The target is a bacterial DUF4258 domain-containing protein, and the sequence used may be just one domain of it. The binder is an antibody Fv.

Target: MINKYRQHAIKRMFERGITEFDIDLALSNGRVIEDYPNDYPLPSCLWLGYIGSRPIHIVFSDNHSFGERIIITVYEPNPTQWSEGFTTRVTS

Starting design: VH: EVQLLESGPGLVKPSQTLSLTCTVSGGSISSDDDYWSWIRQHPGKGLEWIGYIYYSGSTNYNPSLKSRVAMSVDTSKNQFSLTLSSVTAADTAVYYCARGDLDIRAFAIWGQGTLVTVSS VL: DIQMTQSPSSLSASVGDRVTIACRASQSVVIFLNWYQQKPGKAPKLLIYAADDLDSGVPSRFSGSGSGTDFTLTISSVRPEDFATYFCQQGLSSSWTFGQGTKVDIK

In silico complex, binder last:
Amino acid sequence: MINKYRQHAIKRMFERGITEFDIDLALSNGRVIEDYPNDYPLPSCLWLGYIGSRPIHIVFSDNHSFGERIIITVYEPNPTQWSEGFTTRVTS
Amino acid sequence: EVQLLESGPGLVKPSQTLSLTCTVSGGSISSDDDYWSWIRQHPGKGLEWIGYIYYSGSTNYNPSLKSRVAMSVDTSKNQFSLTLSSVTAADTAVYYCARGDLDIRAFAIWGQGTLVTVSS
Amino acid sequence: DIQMTQSPSSLSASVGDRVTIACRASQSVVIFLNWYQQKPGKAPKLLIYAADDLDSGVPSRFSGSGSGTDFTLTISSVRPEDFATYFCQQGLSSSWTFGQGTKVDIK
């Protein structure tokens, strides 16, 4: 599976100091926490992973026809909006 | 710079088919990263997404309108079109075409809009 | 469909006021939440995409925040040209939907 980065993902990574190596690390030590089966053009998911102690959310789609993982966006989850180790949304 | 312009009749009779065309200039409709969209706004009300078409001809329509909506693309004319069948007065609105951007999932480029009135 | 609910439906503000508009999604849209400004007789104009990214040429007095289901548009110091209707829009679902709008009027 080869990572392909959307332009918005690249912009967010640049702004947040996140490298492609950091994304590989976060994908190696995390798990899917939400599924978006109706996303377009492909189903996507929200992944929680870590760069050291830094929690990272990654939205990606897998394009199995081409063996590609499309990295749609990346962000560091805000603890005021996420609980239980950044896996569960805070309701308000 | 990409610009969008709606064209079509401003007055349509009830039970007839509303037809609009959006002409894209300053860029190509054949774009892997763009969804070509129709959005309408009823008088004094909010925005309602009608649907989009990808340049390949793939479409996605608002479920509430799906039975009456068809969209097409003509890449040779750099245009995409909307038809809405069996119109009533409730279909009176300003109709916008817009370019939806796959990367940001937003409508960054809009046409000026065209008022379509459904009246006897 | 993901329903988008804005609050308030309308508000009045004086020039220089801080204005805050809320948008709530019926289910998570992650960060795929956009804000538009519309003046009478004009097409909507994109202000903010991806929750907090300003579109090119948008004044820095506009800002966005939020993720998941709860989002906010803020105008730090309202100017005369900011009296308009504002819409949020979700870009996660394949059936993209708008909030009902918030009209910002001069007090």
């Amino acid at each position: 599976m080869i990572n392909k980065y959307r332009q918005h993902a690249i912009k967010r990574m640049f702004e947040r100091g996140i490298t492609e190596f950091d994304i590989d690390l976060a994908l190696s030590n995390g798990r899917v926490i939400e599924d978006y089966p109706n996303d377009y053009p492909l189903p996507s998911c929200l992944w929680l992973g870590y760069i050291g102690s830094r929690p990272i959310h990654i939205v990606f789609s897998d394009n199995h026809s081409f063996g590609e993982r499309i990295i749609i966006t990346v962000y560091e989850p805000n603890p005021t909006q996420w609980s239980e180790g950044f896996t569960t949304r805070v309701t308000s | 710079e990409v610009q969008l312009l709606e064209s079509g009749p401003g007055l349509v009779k009830p039970s007839q088919t509303l037809s609009l065309t959006c002409t894209v200039s300053g860029g190509s409709i054949s774009s892997d990263d763009d969804y070509w969209s129709w959005i309408r706004q009823h008088p004094g009300k909010g925005l309602e997404w009608i649907g989009y078409i990808y340049y390949s001809g793939s479409t996605n329509y608002n479920p509430s309108l799906k039975s009456r909506v068809a969209m097409s693309v003509d890449t040779s004319k750099n245009q995409f079109s909307l038809t809405l069948s069996s119109v009533t007065a409730a279909d009176t609105a300003v109709y916008y075409c817009a370019r939806g951007d796959l990367d940001i999932r937003a409508f960054a480029i809009w046409g000026q809009g065209t008022l379509v009135t459904v009246s006897s | 469909d993901i329903q988008m609910t804005q609050s308030p439906s309308s508000l009045s503000a004086s020039v220089g006021d801080r204005v805050t508009i809320a948008c709530r999604a019926s289910q998570s849209v992650v960060i795929f939440l956009n804000w538009y400004q519309q003046k009478p007789g004009k097409a909507p104009k994109l202000l903010i995409y991806a929750a907090d990214d300003l579109d090119s040429g948008v004044p820095s007095r506009f800002s966005g925040s939020g993720s998941g289901t709860d989002f906010t548009l803020t105008i730090s110091s309202v100017r005369p040209e900011d009296f308009a209707t504002y819409f949020c829009q979700q870009g996660l679902s394949s059936s993209w939907t708008f909030g009902q709008g918030t009209k910002v009027d001069i007090k």

The site spans helical residues (including His8, Lys11 and Arg12), strands (Tyr36, Val59, Ile72, Thr73 and Tyr75) and loops (Arg6 and Asn38 to Pro41). Binder residues carry H: or L: for the heavy or light chain, target residues have no prefix, and numbering is sequential along each chain.

All structures, and all gains, losses and ties in binding, are computed rather than measured. Each round alters the running best, which only an improvement replaces. The starting design has no reliable modelled position on the target.

## Round 1

The H:Tyr52→Thr + L:Asp53→Lys variant is set against the running best, and its predicted binding is inferior. The pair shrinks a CDR-H2 side chain and reverses a charge in CDR-L2. Neither design docks convincingly, so contacts cannot explain the loss.

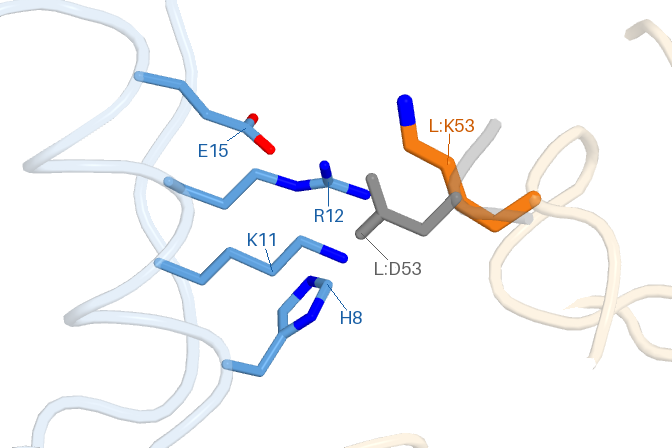
L:Asp53→Lys near target His8, Lys11, Arg12 and Glu15, with the old side chain gray, the new one orange and target residues blue. The close-ups each come from a single predicted structure, whose polar contacts are dashed; only those that persist from model to model count as bonds in the text.

## Round 2

For L:Val30→Thr, the computed verdict is neutral. Threonine keeps valine's branched shape in CDR-L1 but replaces a methyl group with a hydroxyl. The binding geometry remains uncertain.

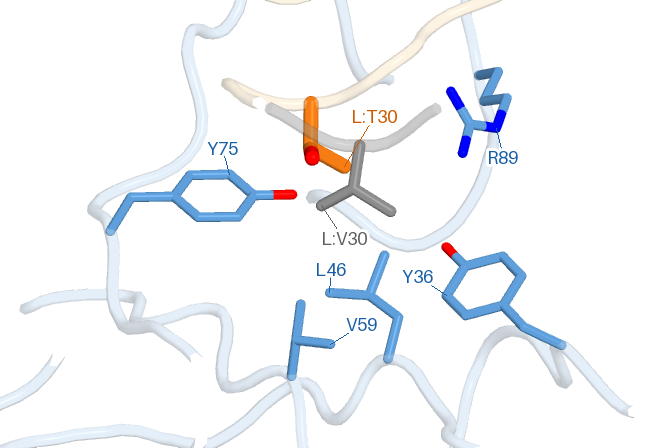
L:Val30→Thr with target Tyr36, Leu46, Val59, Tyr75 and Arg89.

## Round 3

Binding under H:Ser58→Asp + L:Asp52→Trp is predicted to improve, and both changes are kept. The Fv now adopts a defined pose. In CDR-L2, L:Trp52 lies against Arg12, plausibly because a broad indole ring suits arginine's flat, charged end. H:Asp58, in CDR-H2, makes no consistent contact, but neither change is tested alone, so the credit cannot be divided.

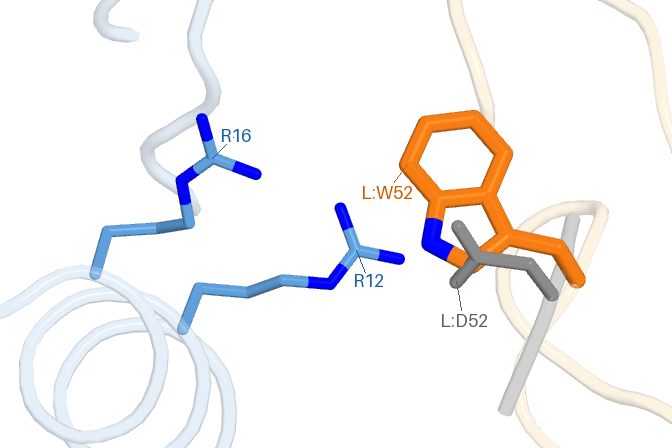
L:Asp52→Trp with target Arg12 and Arg16.

## Round 4

The L:Val30→Thr variant is compared with the new running best, and its modelled binding is indistinguishable. Valine rests on Tyr36 and Tyr75, whereas threonine rests on Tyr36 and Val59. L:Phe32 loses Val59 and L:Ala50 gains His8, so the contacts appear to shift without net benefit.

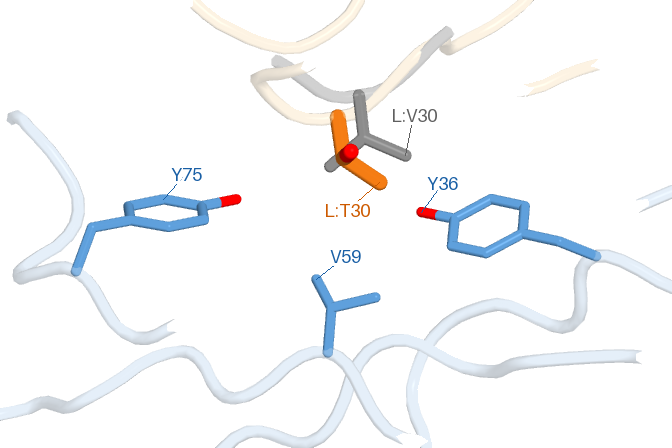
L:Val30→Thr with target Tyr36, Val59 and Tyr75.

## Round 5

For L:Ser28→Gly + L:Asp53→Ser, the computed verdict is a large loss. L:Ser28, in CDR-L1, only grazes Glu34, Tyr36 and Arg89. L:Asp53 hydrogen-bonds to His8 and forms salt bridges with Lys11 and Arg12, although it also lies near the like-charged Glu15. The variant has no dependable pose. Removing an acid from this basic patch is a plausible cause, but glycine may also loosen CDR-L1.

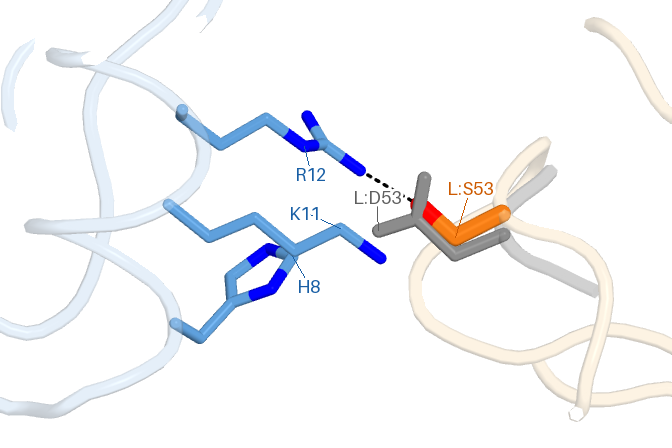
L:Asp53→Ser with target His8, Lys11 and Arg12.

## Round 6

Binding under L:Ser93→Asp is predicted to be preserved. Both side chains merely brush Asn38 from CDR-L3. L:Ser28 settles against Arg89 and L:Ser94 gains a hydrogen bond to the Asn38 backbone, but these additions bring no net gain.

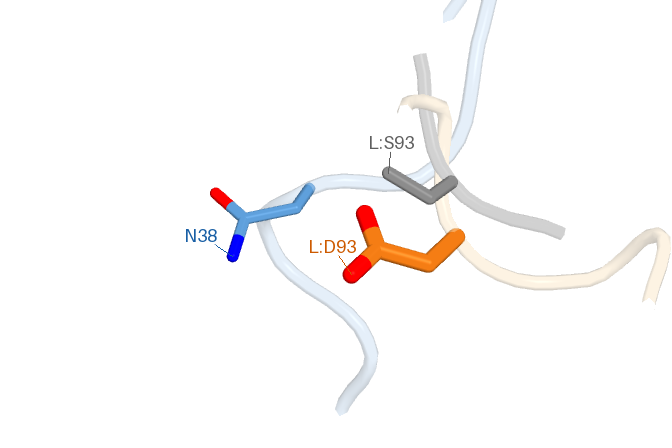
L:Ser93→Asp with target Asn38.

## Round 7

Set against the running best, the L:Ala50→Lys variant is far inferior in predicted binding. The backbone of L:Ala50 hydrogen-bonds to Arg12, holding this part of CDR-L2 close to the target. With lysine, the pose is no longer well defined. A long, positive side chain probably crowds the interface and repels Arg12.

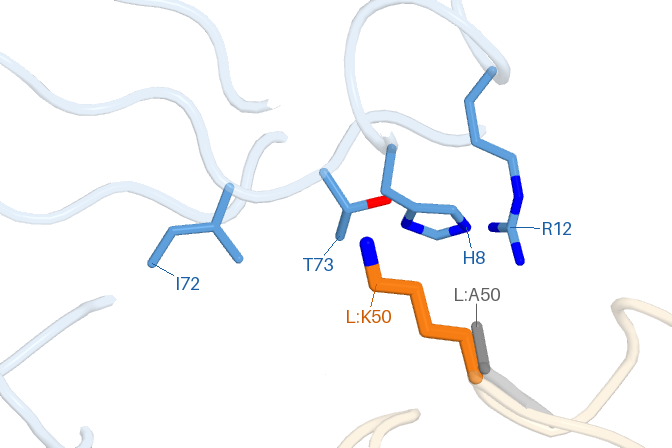
L:Ala50→Lys, laid onto the earlier design's pose, with target His8, Arg12, Ile72 and Thr73.

## Round 8

For H:Asp33→Asn + L:Val30→Thr, the computed verdict is neutral. In CDR-H1, the salt bridge from H:Asp33 to Arg6 dwindles to a marginal contact, while L:Thr30 repeats the rearrangement of round 4. Since that change is neutral alone, the salt bridge seems dispensable here.

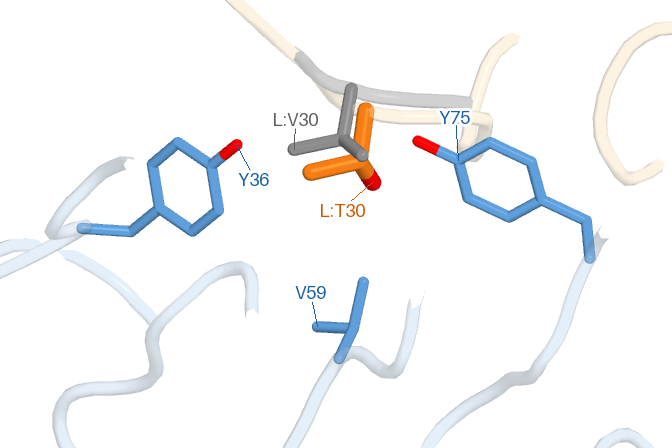
L:Val30→Thr with target Tyr36, Val59 and Tyr75.

## Round 9

Binding under L:Ser93→Asn is predicted to improve, and the change is carried forward. Asparagine packs against Asn38, which serine only skims. The similarly sized aspartate gave no gain, suggesting that a neutral amide suits this loop better, perhaps because the target's own Asp39 is close.

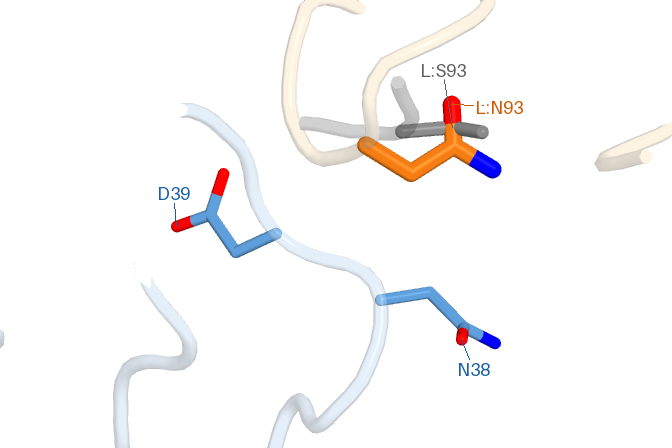
L:Ser93→Asn with target Asn38 and Asp39.

## Round 10

The L:Phe32→Val + L:Tyr49→Phe variant is compared with the running best, and its modelled binding is far inferior. L:Phe32, in CDR-L1, covers Val59, Ile72 and Thr73, while the framework residue L:Tyr49 lightly touches His8 and Lys11. The variant fails to dock reliably. Valine is probably too short to cover that largely hydrophobic strand surface, though the missing tyrosine hydroxyl may contribute.

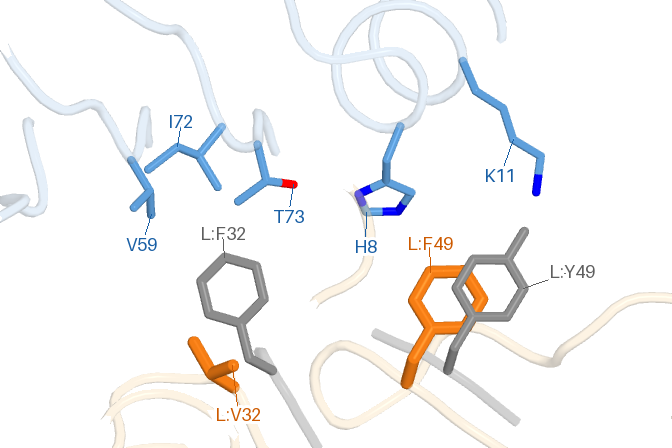
L:Phe32→Val + L:Tyr49→Phe with target His8, Lys11, Val59, Ile72 and Thr73.

## Round 11

For L:Phe32→Gly + L:Ser94→Gly, the computed verdict is a loss. Position 32 gives up its strand contacts, and hydrogen bonds from L:Asp53 to His8 and L:Ser67 to Gln81 disappear. In CDR-L3, position 94 trades packing on Tyr40 for a backbone hydrogen bond with Asn38, while L:Asn93 gains contacts with Tyr36, Asn38 and Asp39. This closer fit may partly offset the missing ring, which could explain a smaller loss than in round 10.

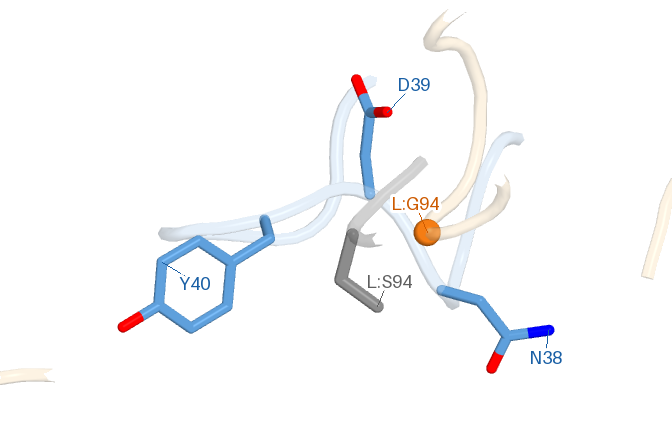
L:Ser94→Gly with target Asn38, Asp39 and Tyr40.

## Round 12

Binding under L:Ser28→Gly + L:Leu92→Phe is predicted to be severely impaired. In the running best, L:Ser28 hydrogen-bonds to Glu34 and Arg89, and L:Leu92 of CDR-L3 sits against Tyr36. The variant lacks a settled pose. Glycine cannot make those side-chain bonds, and phenylalanine may fit poorly beside Tyr36. Both large losses involving L:Gly28 include a second change, so its share is unresolved.

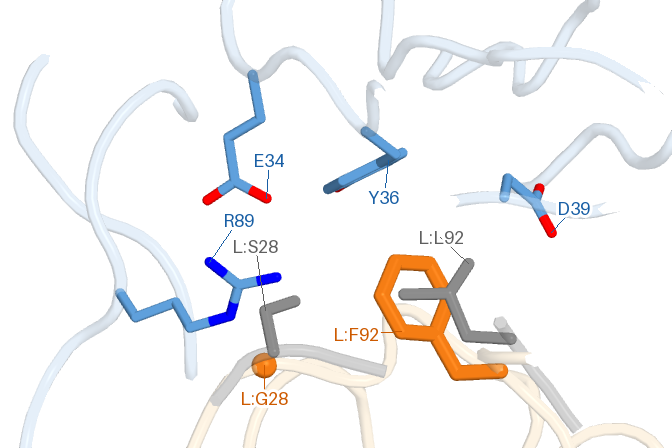
L:Leu92→Phe + L:Ser28→Gly with target Glu34, Tyr36, Asp39 and Arg89.

## Round 13

Set against the running best, the H:Asp103→Gln + L:Ile31→Tyr variant is far inferior in predicted binding. H:Asp103, in CDR-H3, forms a salt bridge with Arg6, packs against Gln7 and His8, and hydrogen-bonds to their backbone. L:Ile31, in CDR-L1, lies on Thr73 and Tyr75. No reliable pose survives, and either the lost charge or the bulkier tyrosine could be responsible.

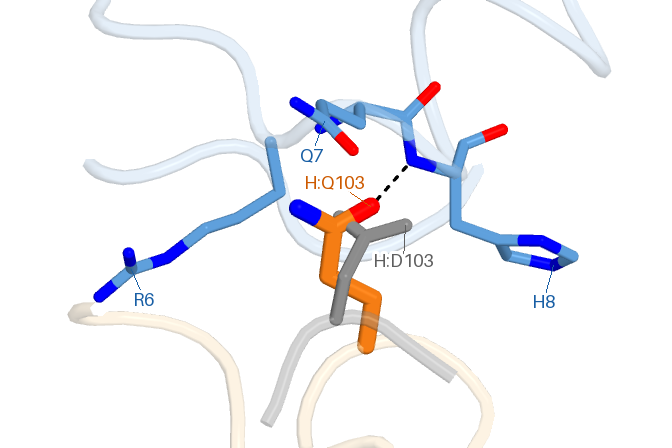
H:Asp103→Gln with target Arg6, Gln7 and His8.

## Round 14

For L:Ile31→Thr, the computed verdict is a loss. Threonine only grazes Thr73 and no longer reaches Tyr75. The L:Trp52 contact with Tyr75 also goes, as do hydrogen bonds from L:Ser28 to Glu34 and L:Asp53 to His8. Isoleucine's nonpolar bulk apparently helps seat both CDR-L1 and CDR-L2.

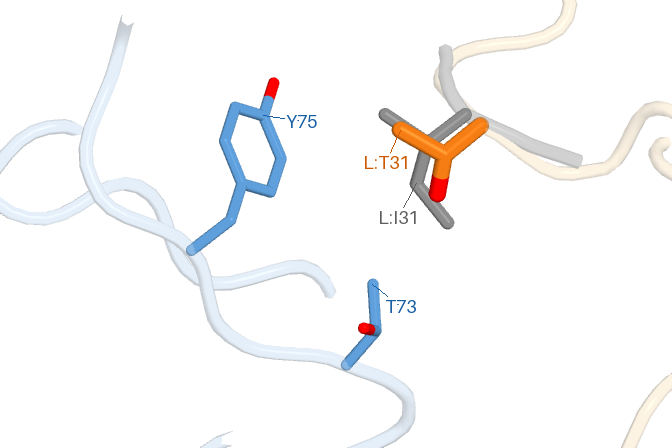
L:Ile31→Thr with target Thr73 and Tyr75.

## Round 15

Binding under H:Tyr35→Phe + L:Leu92→Ala is predicted to be greatly impaired. H:Tyr35, in CDR-H1, rests on Tyr40, and L:Leu92 on Tyr36. The variant's placement becomes uncertain. Alanine removes most of a hydrophobic contact, whereas phenylalanine removes only a hydroxyl. Together with round 12, this hints that position 92 needs leucine's size, though neither round isolates it.

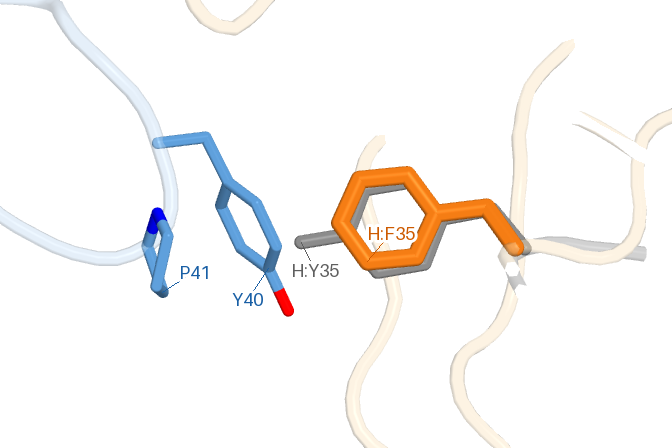
H:Tyr35→Phe with target Tyr40 and Pro41.

## Round 16

The H:Asp58→Thr + L:Val30→Thr variant is compared with the running best, and its modelled binding is far inferior. L:Thr30 again exchanges Tyr75 for Val59, which L:Phe32 loses. That change was neutral in earlier designs, so suspicion falls on position 58. Yet H:Asp58 has no stable contact and threonine only brushes Tyr40, leaving the size of the loss unexplained.

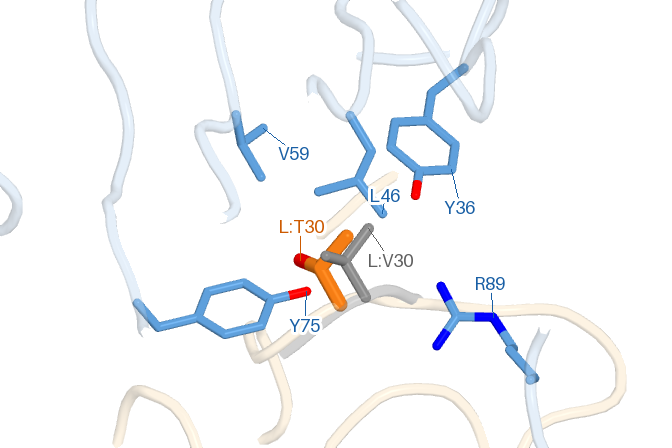
L:Val30→Thr with target Tyr36, Leu46, Val59, Tyr75 and Arg89.

## Round 17

For H:Tyr54→Phe, the computed verdict is a gain, and the change is kept. The CDR-H2 tyrosine makes no lasting contact, whereas phenylalanine packs against Tyr40, perhaps because the ring can approach without burying a hydroxyl. L:Leu92 and L:Asn93 also engage Asp39, the latter through hydrogen bonds involving the backbone, while L:Val30 loses Tyr75.

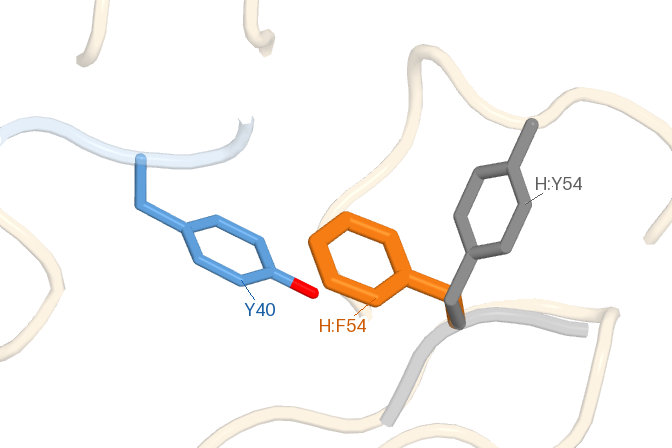
H:Tyr54→Phe with target Tyr40.

## Round 18

Binding under H:Asp103→Thr is predicted to be severely impaired. The salt bridge to Arg6 and the hydrogen bond to the Gln7 backbone vanish, leaving a faint contact with His8. H:Leu102 also loses Arg6, and a new contact from L:Ala50 to His8 does not compensate. Consistent with round 13, the carboxylate appears to anchor CDR-H3.

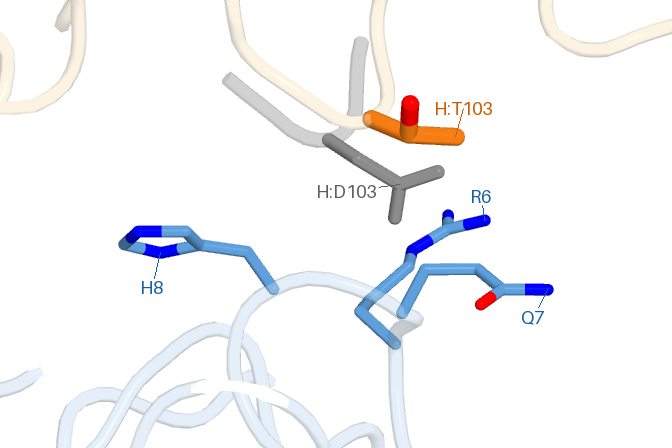
H:Asp103→Thr with target Arg6, Gln7 and His8.

## What the target favors

The best design is that of round 17, carrying H:Tyr54→Phe + H:Ser58→Asp + L:Asp52→Trp + L:Ser93→Asn. Its predicted binding is far better than that of the start, and its interface is modelled with moderate confidence.

Final design: VH: EVQLLESGPGLVKPSQTLSLTCTVSGGSISSDDDYWSWIRQHPGKGLEWIGYIFYSGDTNYNPSLKSRVAMSVDTSKNQFSLTLSSVTAADTAVYYCARGDLDIRAFAIWGQGTLVTVSS VL: DIQMTQSPSSLSASVGDRVTIACRASQSVVIFLNWYQQKPGKAPKLLIYAAWDLDSGVPSRFSGSGSGTDFTLTISSVRPEDFATYFCQQGLNSSWTFGQGTKVDIK

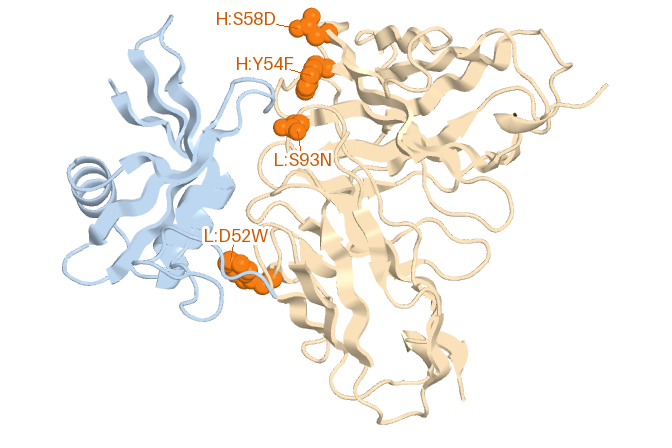
The final complex, with the target pale blue, the binder pale orange and side chains that differ from the start as orange spheres.

The predictions favor acids facing the target's basic residues: H:Asp103 at Arg6 and, on evidence from paired changes, L:Asp53 at Lys11 and Arg12. Beside Arg12, they favor a small L:Ala50 and an aromatic L:Trp52. The strands take fitted hydrophobic side chains, with L:Ile31 on Thr73 and Tyr75, L:Phe32 on Val59, Ile72 and Thr73, and L:Leu92 on Tyr36. The loop from Asn38 to Tyr40 suits a neutral amide at L:Asn93 and a nonpolar ring at H:Phe54, and H:Arg105 supplies an untested salt bridge to Asp39.

L:Val30 and H:Asp33 appear to tolerate conservative replacements, while L:Ser28 and H:Asp58 are safer retained. The predictions disfavor lysine near Arg12, removing the acids at H:Asp103 or L:Asp53, and shrinking the hydrophobic side chains that cover the strands.